Nanobody variants against a HicB-like antitoxin

Target, a HicB-like antitoxin domain-containing protein from a toxin-antitoxin system: MEQRTFTVILQPETDPEFNGYYNAIVPALPGCFSYGANKEEALSNIKEAITVYLEDLESHGEPIPPDTVEQVKVAV

Starting binder, a 120-residue nanobody (VHH): EVQVVESGGGLVQPGGSLRLSCAASGFTLETSLYDLGWYRQAPGNQHERVAIINLIGNTMYPDSVKGRFTISRDNAKNTGYLQMNSLKSEDTAVYYCAASEIRPLGETYWGQGTQVTVSS

The site on the target combined a strand carrying F33, S34 and Y35, a helical stretch from N45 to H60, and loop residues including E13 to Y21, P30 to C32, and E62. In the starting design, the nanobody's CDR2 lay along the strand and the first part of the helix, while its framework met the loop around target E17. CDR1 and CDR3 sat further along the helix, near target D56. Residues are numbered sequentially along each chain, not by an antibody scheme.

All structures and binding outcomes described here came from computational prediction, and none was measured. Each variant was made from the running best and compared with it.

The first variant, I52->E in CDR2, left predicted binding about the same. The isoleucine had rested against target Y35, whereas the glutamate only grazed that ring, and binder L105 picked up a contact with target P30. Close hydrophobic packing at position 52 seemed to contribute little. The starting design remained the running best.

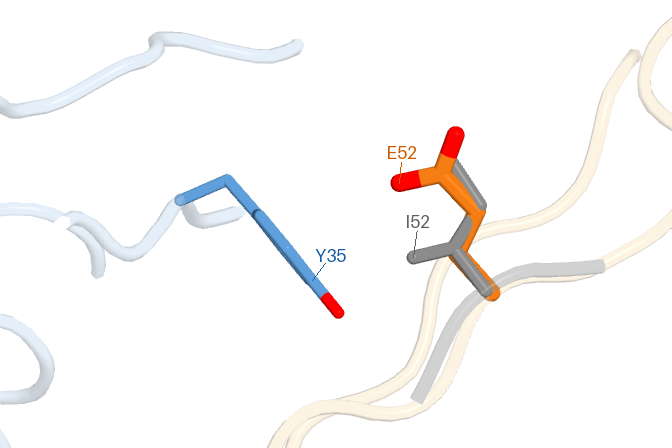
Binder mutation I52->E beside target Y35, with the old side chain in gray, the new one in orange and the target in blue. Only one of the repeated predictions is pictured each time, with dashes for its possible hydrogen bonds; the text counts only contacts that most of the models share.

N54->F, also in CDR2, came out level in the prediction and was not kept. The asparagine had hydrogen-bonded to target S34 and met Y35 through both packing and a backbone hydrogen bond. Phenylalanine retained only the packing. Nearby, binder I52 lost target Y35, and binder L33 took over from I56 against target V52. Contact between the aromatic rings may have offset the missing hydrogen bonds.

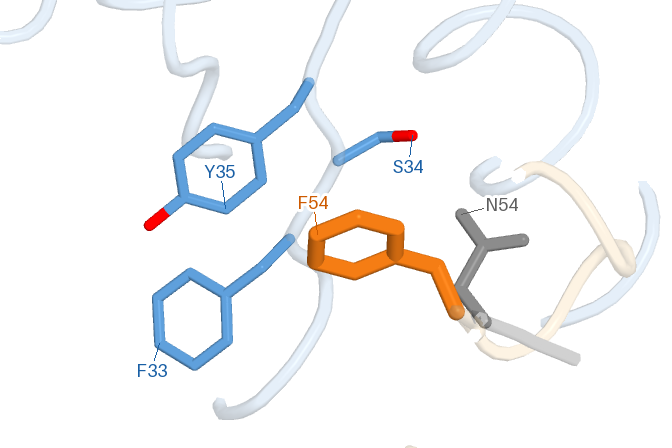
Binder mutation N54->F with target F33, S34 and Y35.

In CDR3, R103->N was predicted to impair binding. Arginine had formed salt bridges with target D56 and E62, but the shorter, neutral asparagine reached neither and merely brushed target P30. Binder P104 also settled against P30, apparently too little to make up for leaving the acidic patch unattended.

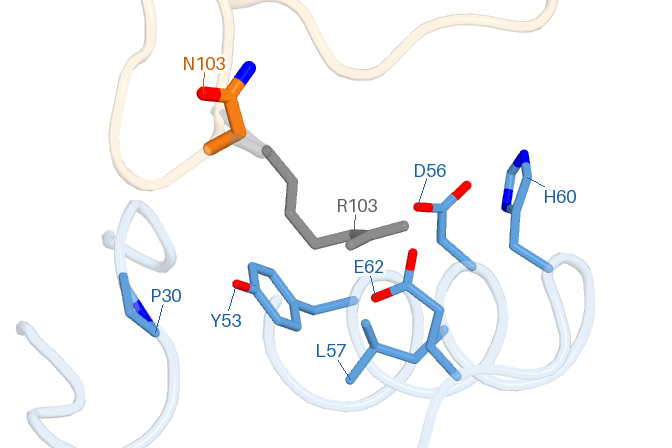
Binder mutation R103->N with target P30, D56 and E62.

With R103->T, predicted binding was weaker. Threonine likewise gave up the salt bridges to target D56 and E62 for a glancing contact with target P30, which binder P104 again met. The similar behavior of these short side chains suggested that the position needed enough length to reach the far end of the helix. R103 stayed.

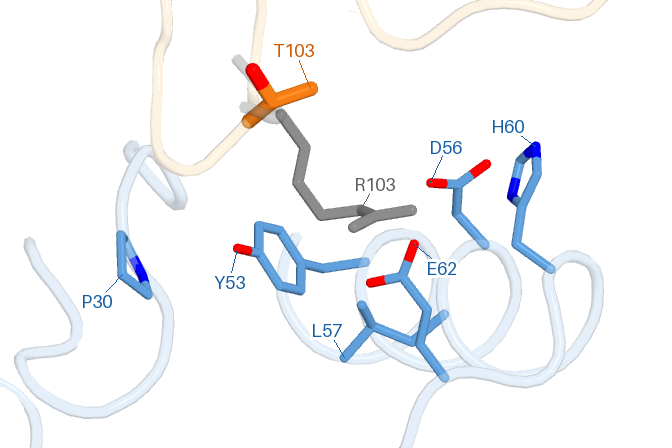
Binder mutation R103->T with target P30, D56 and E62.

N58->A in CDR2 came out far ahead in the prediction. The asparagine had hydrogen-bonded to target S34 and N45 and lain against Y35 and N45. Alanine kept just the packing and the backbone hydrogen bond with Y35, so no new contact explained the gain. A polar side chain must shed water to enter an interface, and its hydrogen bonds do not always repay that cost. A methyl group may also have fitted more easily beside the strand. This variant became the running best.

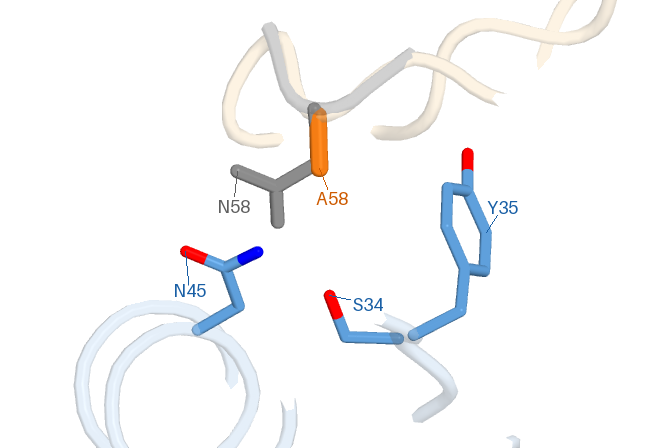
Binder mutation N58->A with target S34, Y35 and N45.

I102->F in CDR3 made no appreciable difference to predicted binding and was set aside. Isoleucine had touched target G31 and Y53, while the ring lay against C32, A49 and Y53. Binder L33 gained target V52, but binder I56 lost target A49, and binder N54 lost the hydrogen bond it made to the target F33 backbone in the running best. The larger residue seemed to trade contacts without net benefit.

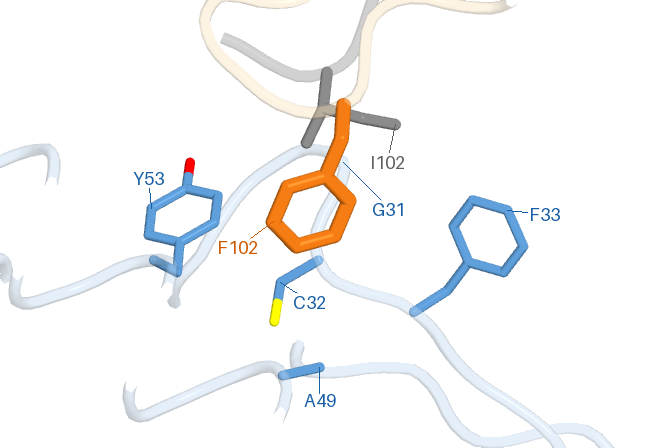
Binder mutation I102->F with target G31, C32, A49 and Y53.

For L33->Y in CDR1, the predicted effect was strongly negative. Tyrosine preserved the leucine's contact with target D56 and added V52, and binder P104 met target P30. However, binder N54 lost its bond to the target F33 backbone, while binder I56 and I102 came away from target A49 and G31, respectively. The bulky ring may have propped the neighboring loops away from the surface.

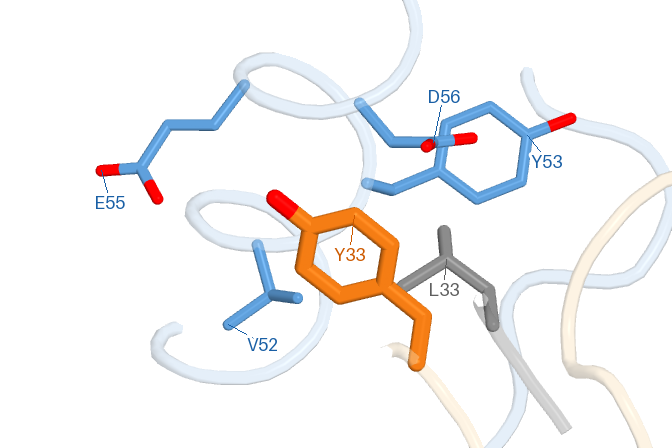
Binder mutation L33->Y with target V52 and D56.

The CDR3 variant L105->Q fell behind in the prediction. Leucine had leaned on target P30, and glutamine found no lasting partner, leaving binder P104 to meet the proline. Binder R103 also lost its salt bridge to target D56 and its packing against Y53 and L57. The mutation thus altered contacts beyond its own position, although it was unclear which loss, if any, caused the decline.

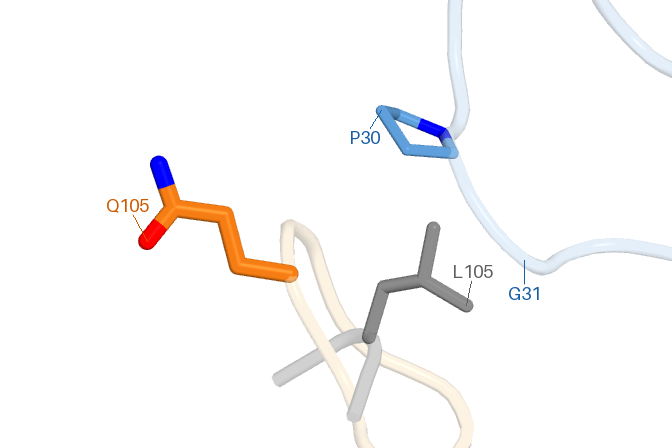
Binder mutation L105->Q with target P30 and G31.

Predicted binding was much weaker with N54->L. Leucine lay against target S34 and Y35 but made none of the asparagine's hydrogen bonds to F33, S34 and Y35. Binder A58 also stopped packing against target Y35, and binder Y61 and K66 lost their contacts with target Y21. Since phenylalanine had been tolerated here, lost hydrogen bonds alone were an incomplete explanation. A branched side chain may have fitted worse than a flat ring, or N54 may have mattered more once A58 was present.

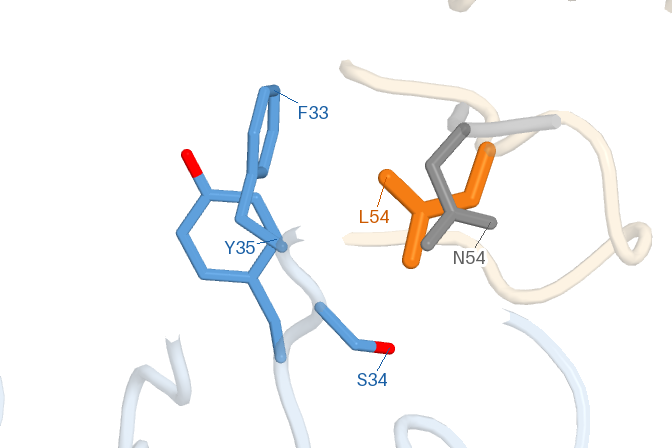
Binder mutation N54->L with target F33, S34 and Y35.

The double mutation L33->H/R103->V had a negative predicted effect. Histidine stayed against target D56, as leucine had, and added a hydrogen bond to it. Valine kept the arginine's contact with target Y53 but lost L57 and the salt bridges to D56 and E62, and binder I102 slipped off Y53. The result matched those of the other short residues at position 103, though the effects of the two mutations could not be separated.

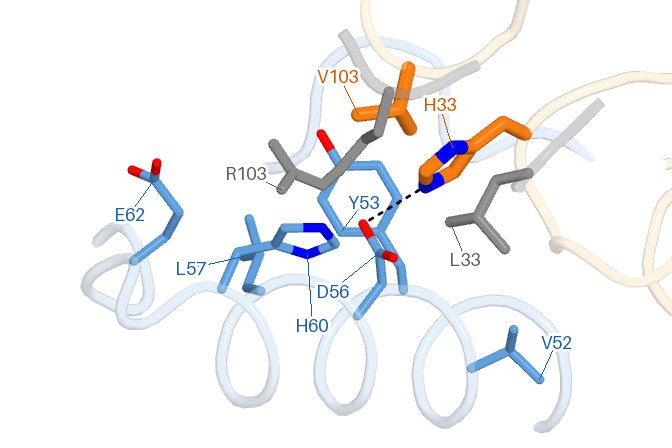
Binder mutations L33->H/R103->V with target Y53, D56, L57 and E62.

I52->N was neutral in the prediction and was not carried forward. Like glutamate, asparagine only skimmed target Y35, where isoleucine had packed. In the framework, binder D63 gained a backbone hydrogen bond to target E17, and binder K66 lost target Y21. Position 52 had now accepted both a charged and an uncharged polar residue, again suggesting a minor role for its packing.

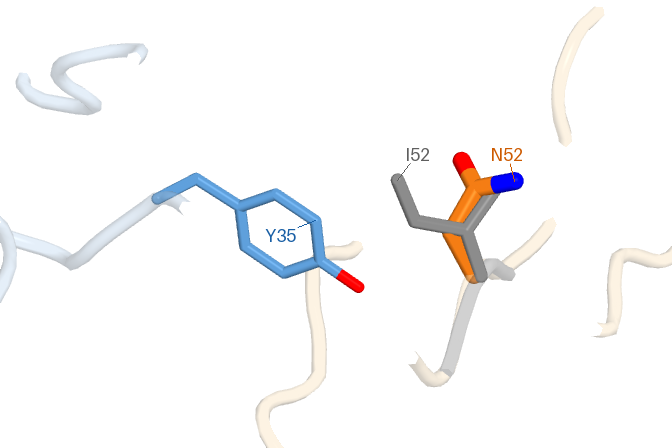
Binder mutation I52->N with target Y35.

T28->S/I102->V was predicted to improve binding. Position 28 in CDR1 had no persistent contact with the target as either threonine or serine, and valine at 102 touched target G31 and Y53 just as isoleucine had. Each mutation trimmed a side chain by one carbon, but the contacts did not explain the gain, and neither could be credited alone. Both joined A58 in the running best.

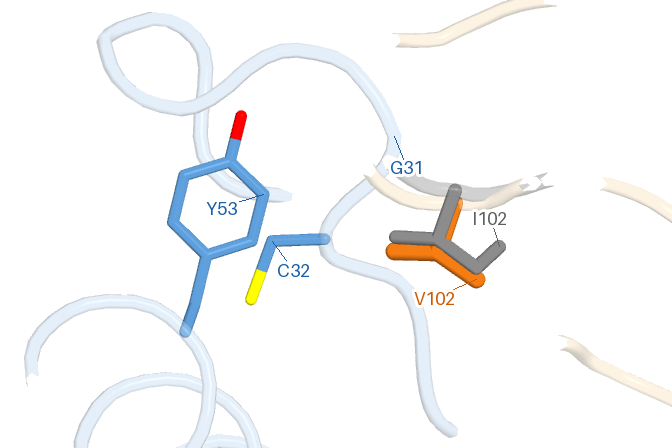
Binder mutation I102->V with target G31, C32 and Y53.

With L105->N, predicted binding was essentially unchanged, and leucine was retained. Asparagine gave up the contact with target P30, which passed to binder P104, and binder L33 gained target V52. Binder V102 lost target G31, while binder R103 lost target Y53 and the salt bridge to D56. These changes resembled those seen with glutamine, so the contacts did not clearly account for the milder outcome. The two mutations had also been made in different backgrounds.

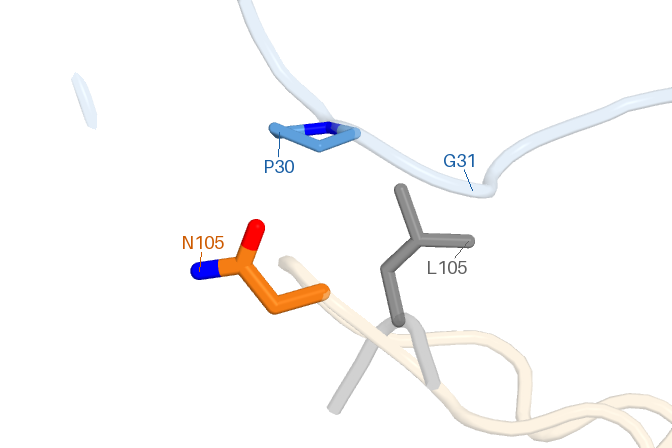
Binder mutation L105->N with target P30 and G31.

N54->W/I56->T in CDR2 came out far behind in the prediction. Before the change, N54 had hydrogen-bonded along target F33, S34 and Y35, and I56 had rested on the target helix at N45, E48 and A49. Afterwards the nanobody could not be placed reliably, so no new contacts could be read. Tryptophan may have crowded the strand, or threonine may have covered the helix too poorly, but neither was tested alone.

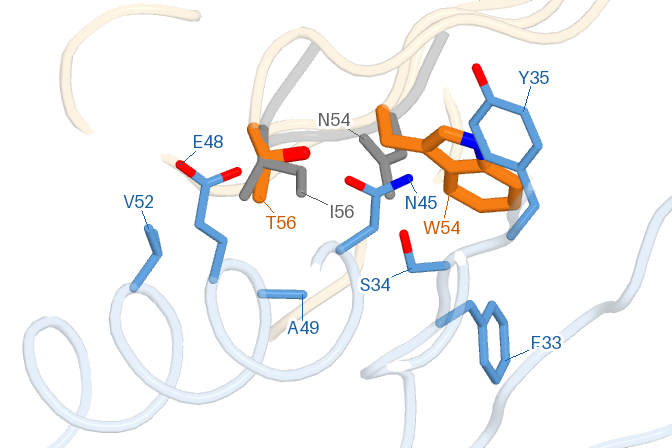
Binder mutations N54->W/I56->T with target F33, S34, Y35, N45, E48 and A49.

L55->F in CDR2 made predicted binding stronger. Leucine had touched target V52, whereas phenylalanine spanned both A49 and V52, and the adjacent binder I56 gained V52 as well. These nonpolar target residues lay about one helical turn apart, and the broader ring probably shielded them from water more completely. F55 was carried forward in the running best.

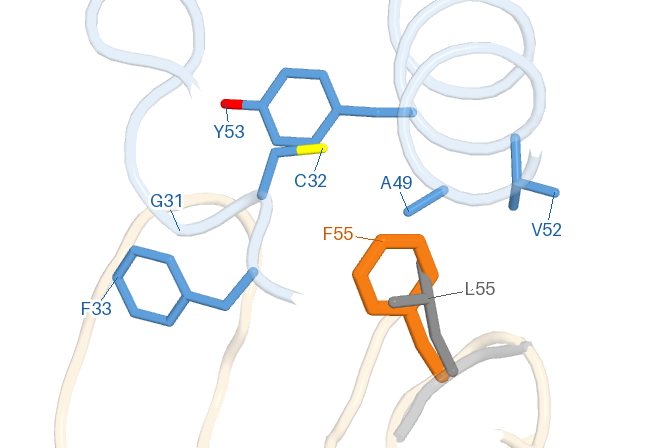
Binder mutation L55->F with target F33, A49, V52 and Y53.

T59->H/R103->Y roughly tied with the running best in the prediction and was not adopted. At position 59 in CDR2, both residues made only faint contact with target Y21 and Y35. Tyrosine at 103 preserved the packing against target Y53 and L57, and in place of the salt bridges it lay against E62 and hydrogen-bonded to it. Binder A58 lost its backbone hydrogen bond to target Y35. Unless H59 masked a cost, a long side chain with a polar tip could apparently stand in for arginine without a positive charge.

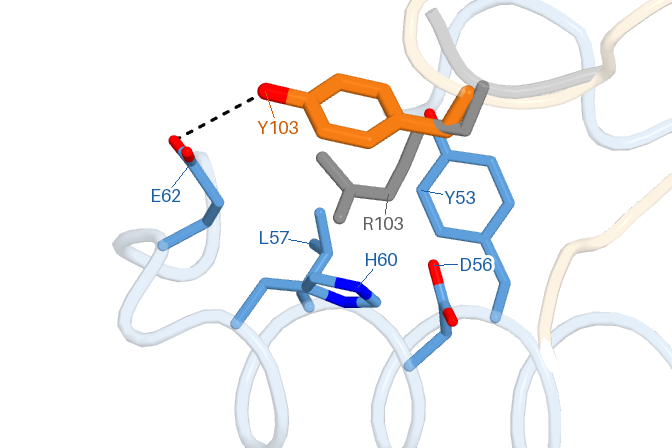
Binder mutation R103->Y with target Y53, D56, L57 and E62.

For A58->W, the predicted effect was negative. Tryptophan kept the backbone hydrogen bond to target Y35 but lost alanine's packing there, instead lying against target N45 and hydrogen-bonding to E48. Binder I56 lost its own contact with N45. As with asparagine, a larger side chain offering polar contacts fared worse than alanine, consistent with limited room at this position.

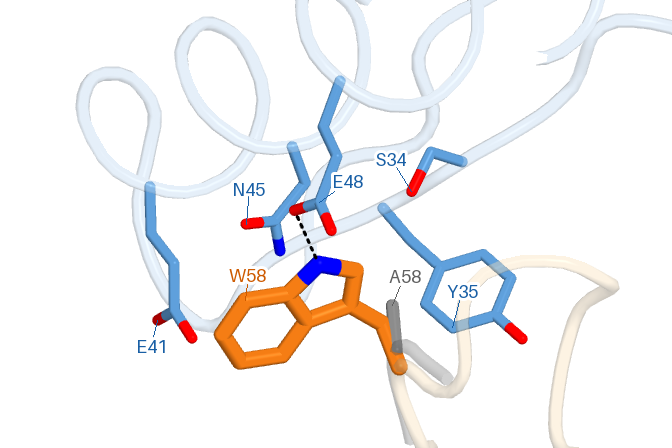
Binder mutation A58->W with target Y35, N45 and E48.

The best design overall carried T28->S/L55->F/N58->A/I102->V. Its interface was modelled with confidence, and its predicted binding was much stronger than that of the starting design.

Final sequence: EVQVVESGGGLVQPGGSLRLSCAASGFSLETSLYDLGWYRQAPGNQHERVAIINFIGATMYPDSVKGRFTISRDNAKNTGYLQMNSLKSEDTAVYYCAASEVRPLGETYWGQGTQVTVSS

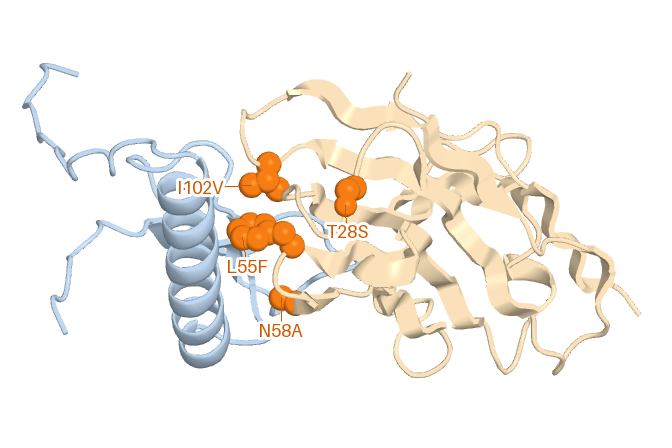
The whole final complex, with the target in pale blue, the binder in pale orange and the side chains that differ from the start as orange spheres.

Taken together, the predictions favored a CDR2 fitted closely between the target's strand and helix. That meant a small alanine at binder position 58 against target Y35, an asparagine at 54 bonding along target F33 to Y35, and hydrophobic F55 and I56 covering target A49 and V52. In CDR3 they favored a long side chain at 103 that crossed target Y53 and L57 and reached E62, either arginine or possibly tyrosine. Binder V102 and S28 were favored as a pair, and leucine was the safest choice at 33 and 105. Binder R49 formed salt bridges with target E13 and D15, and binder M60 to S64 and K66 lined target E17, F18 and Y21, but these positions were never varied.

The predictions tolerated polar residues at binder position 52. They disfavored short side chains at 103, asparagine or tryptophan at 58, tyrosine at 33, glutamine at 105, leucine at 54, and tryptophan at 54 combined with threonine at 56.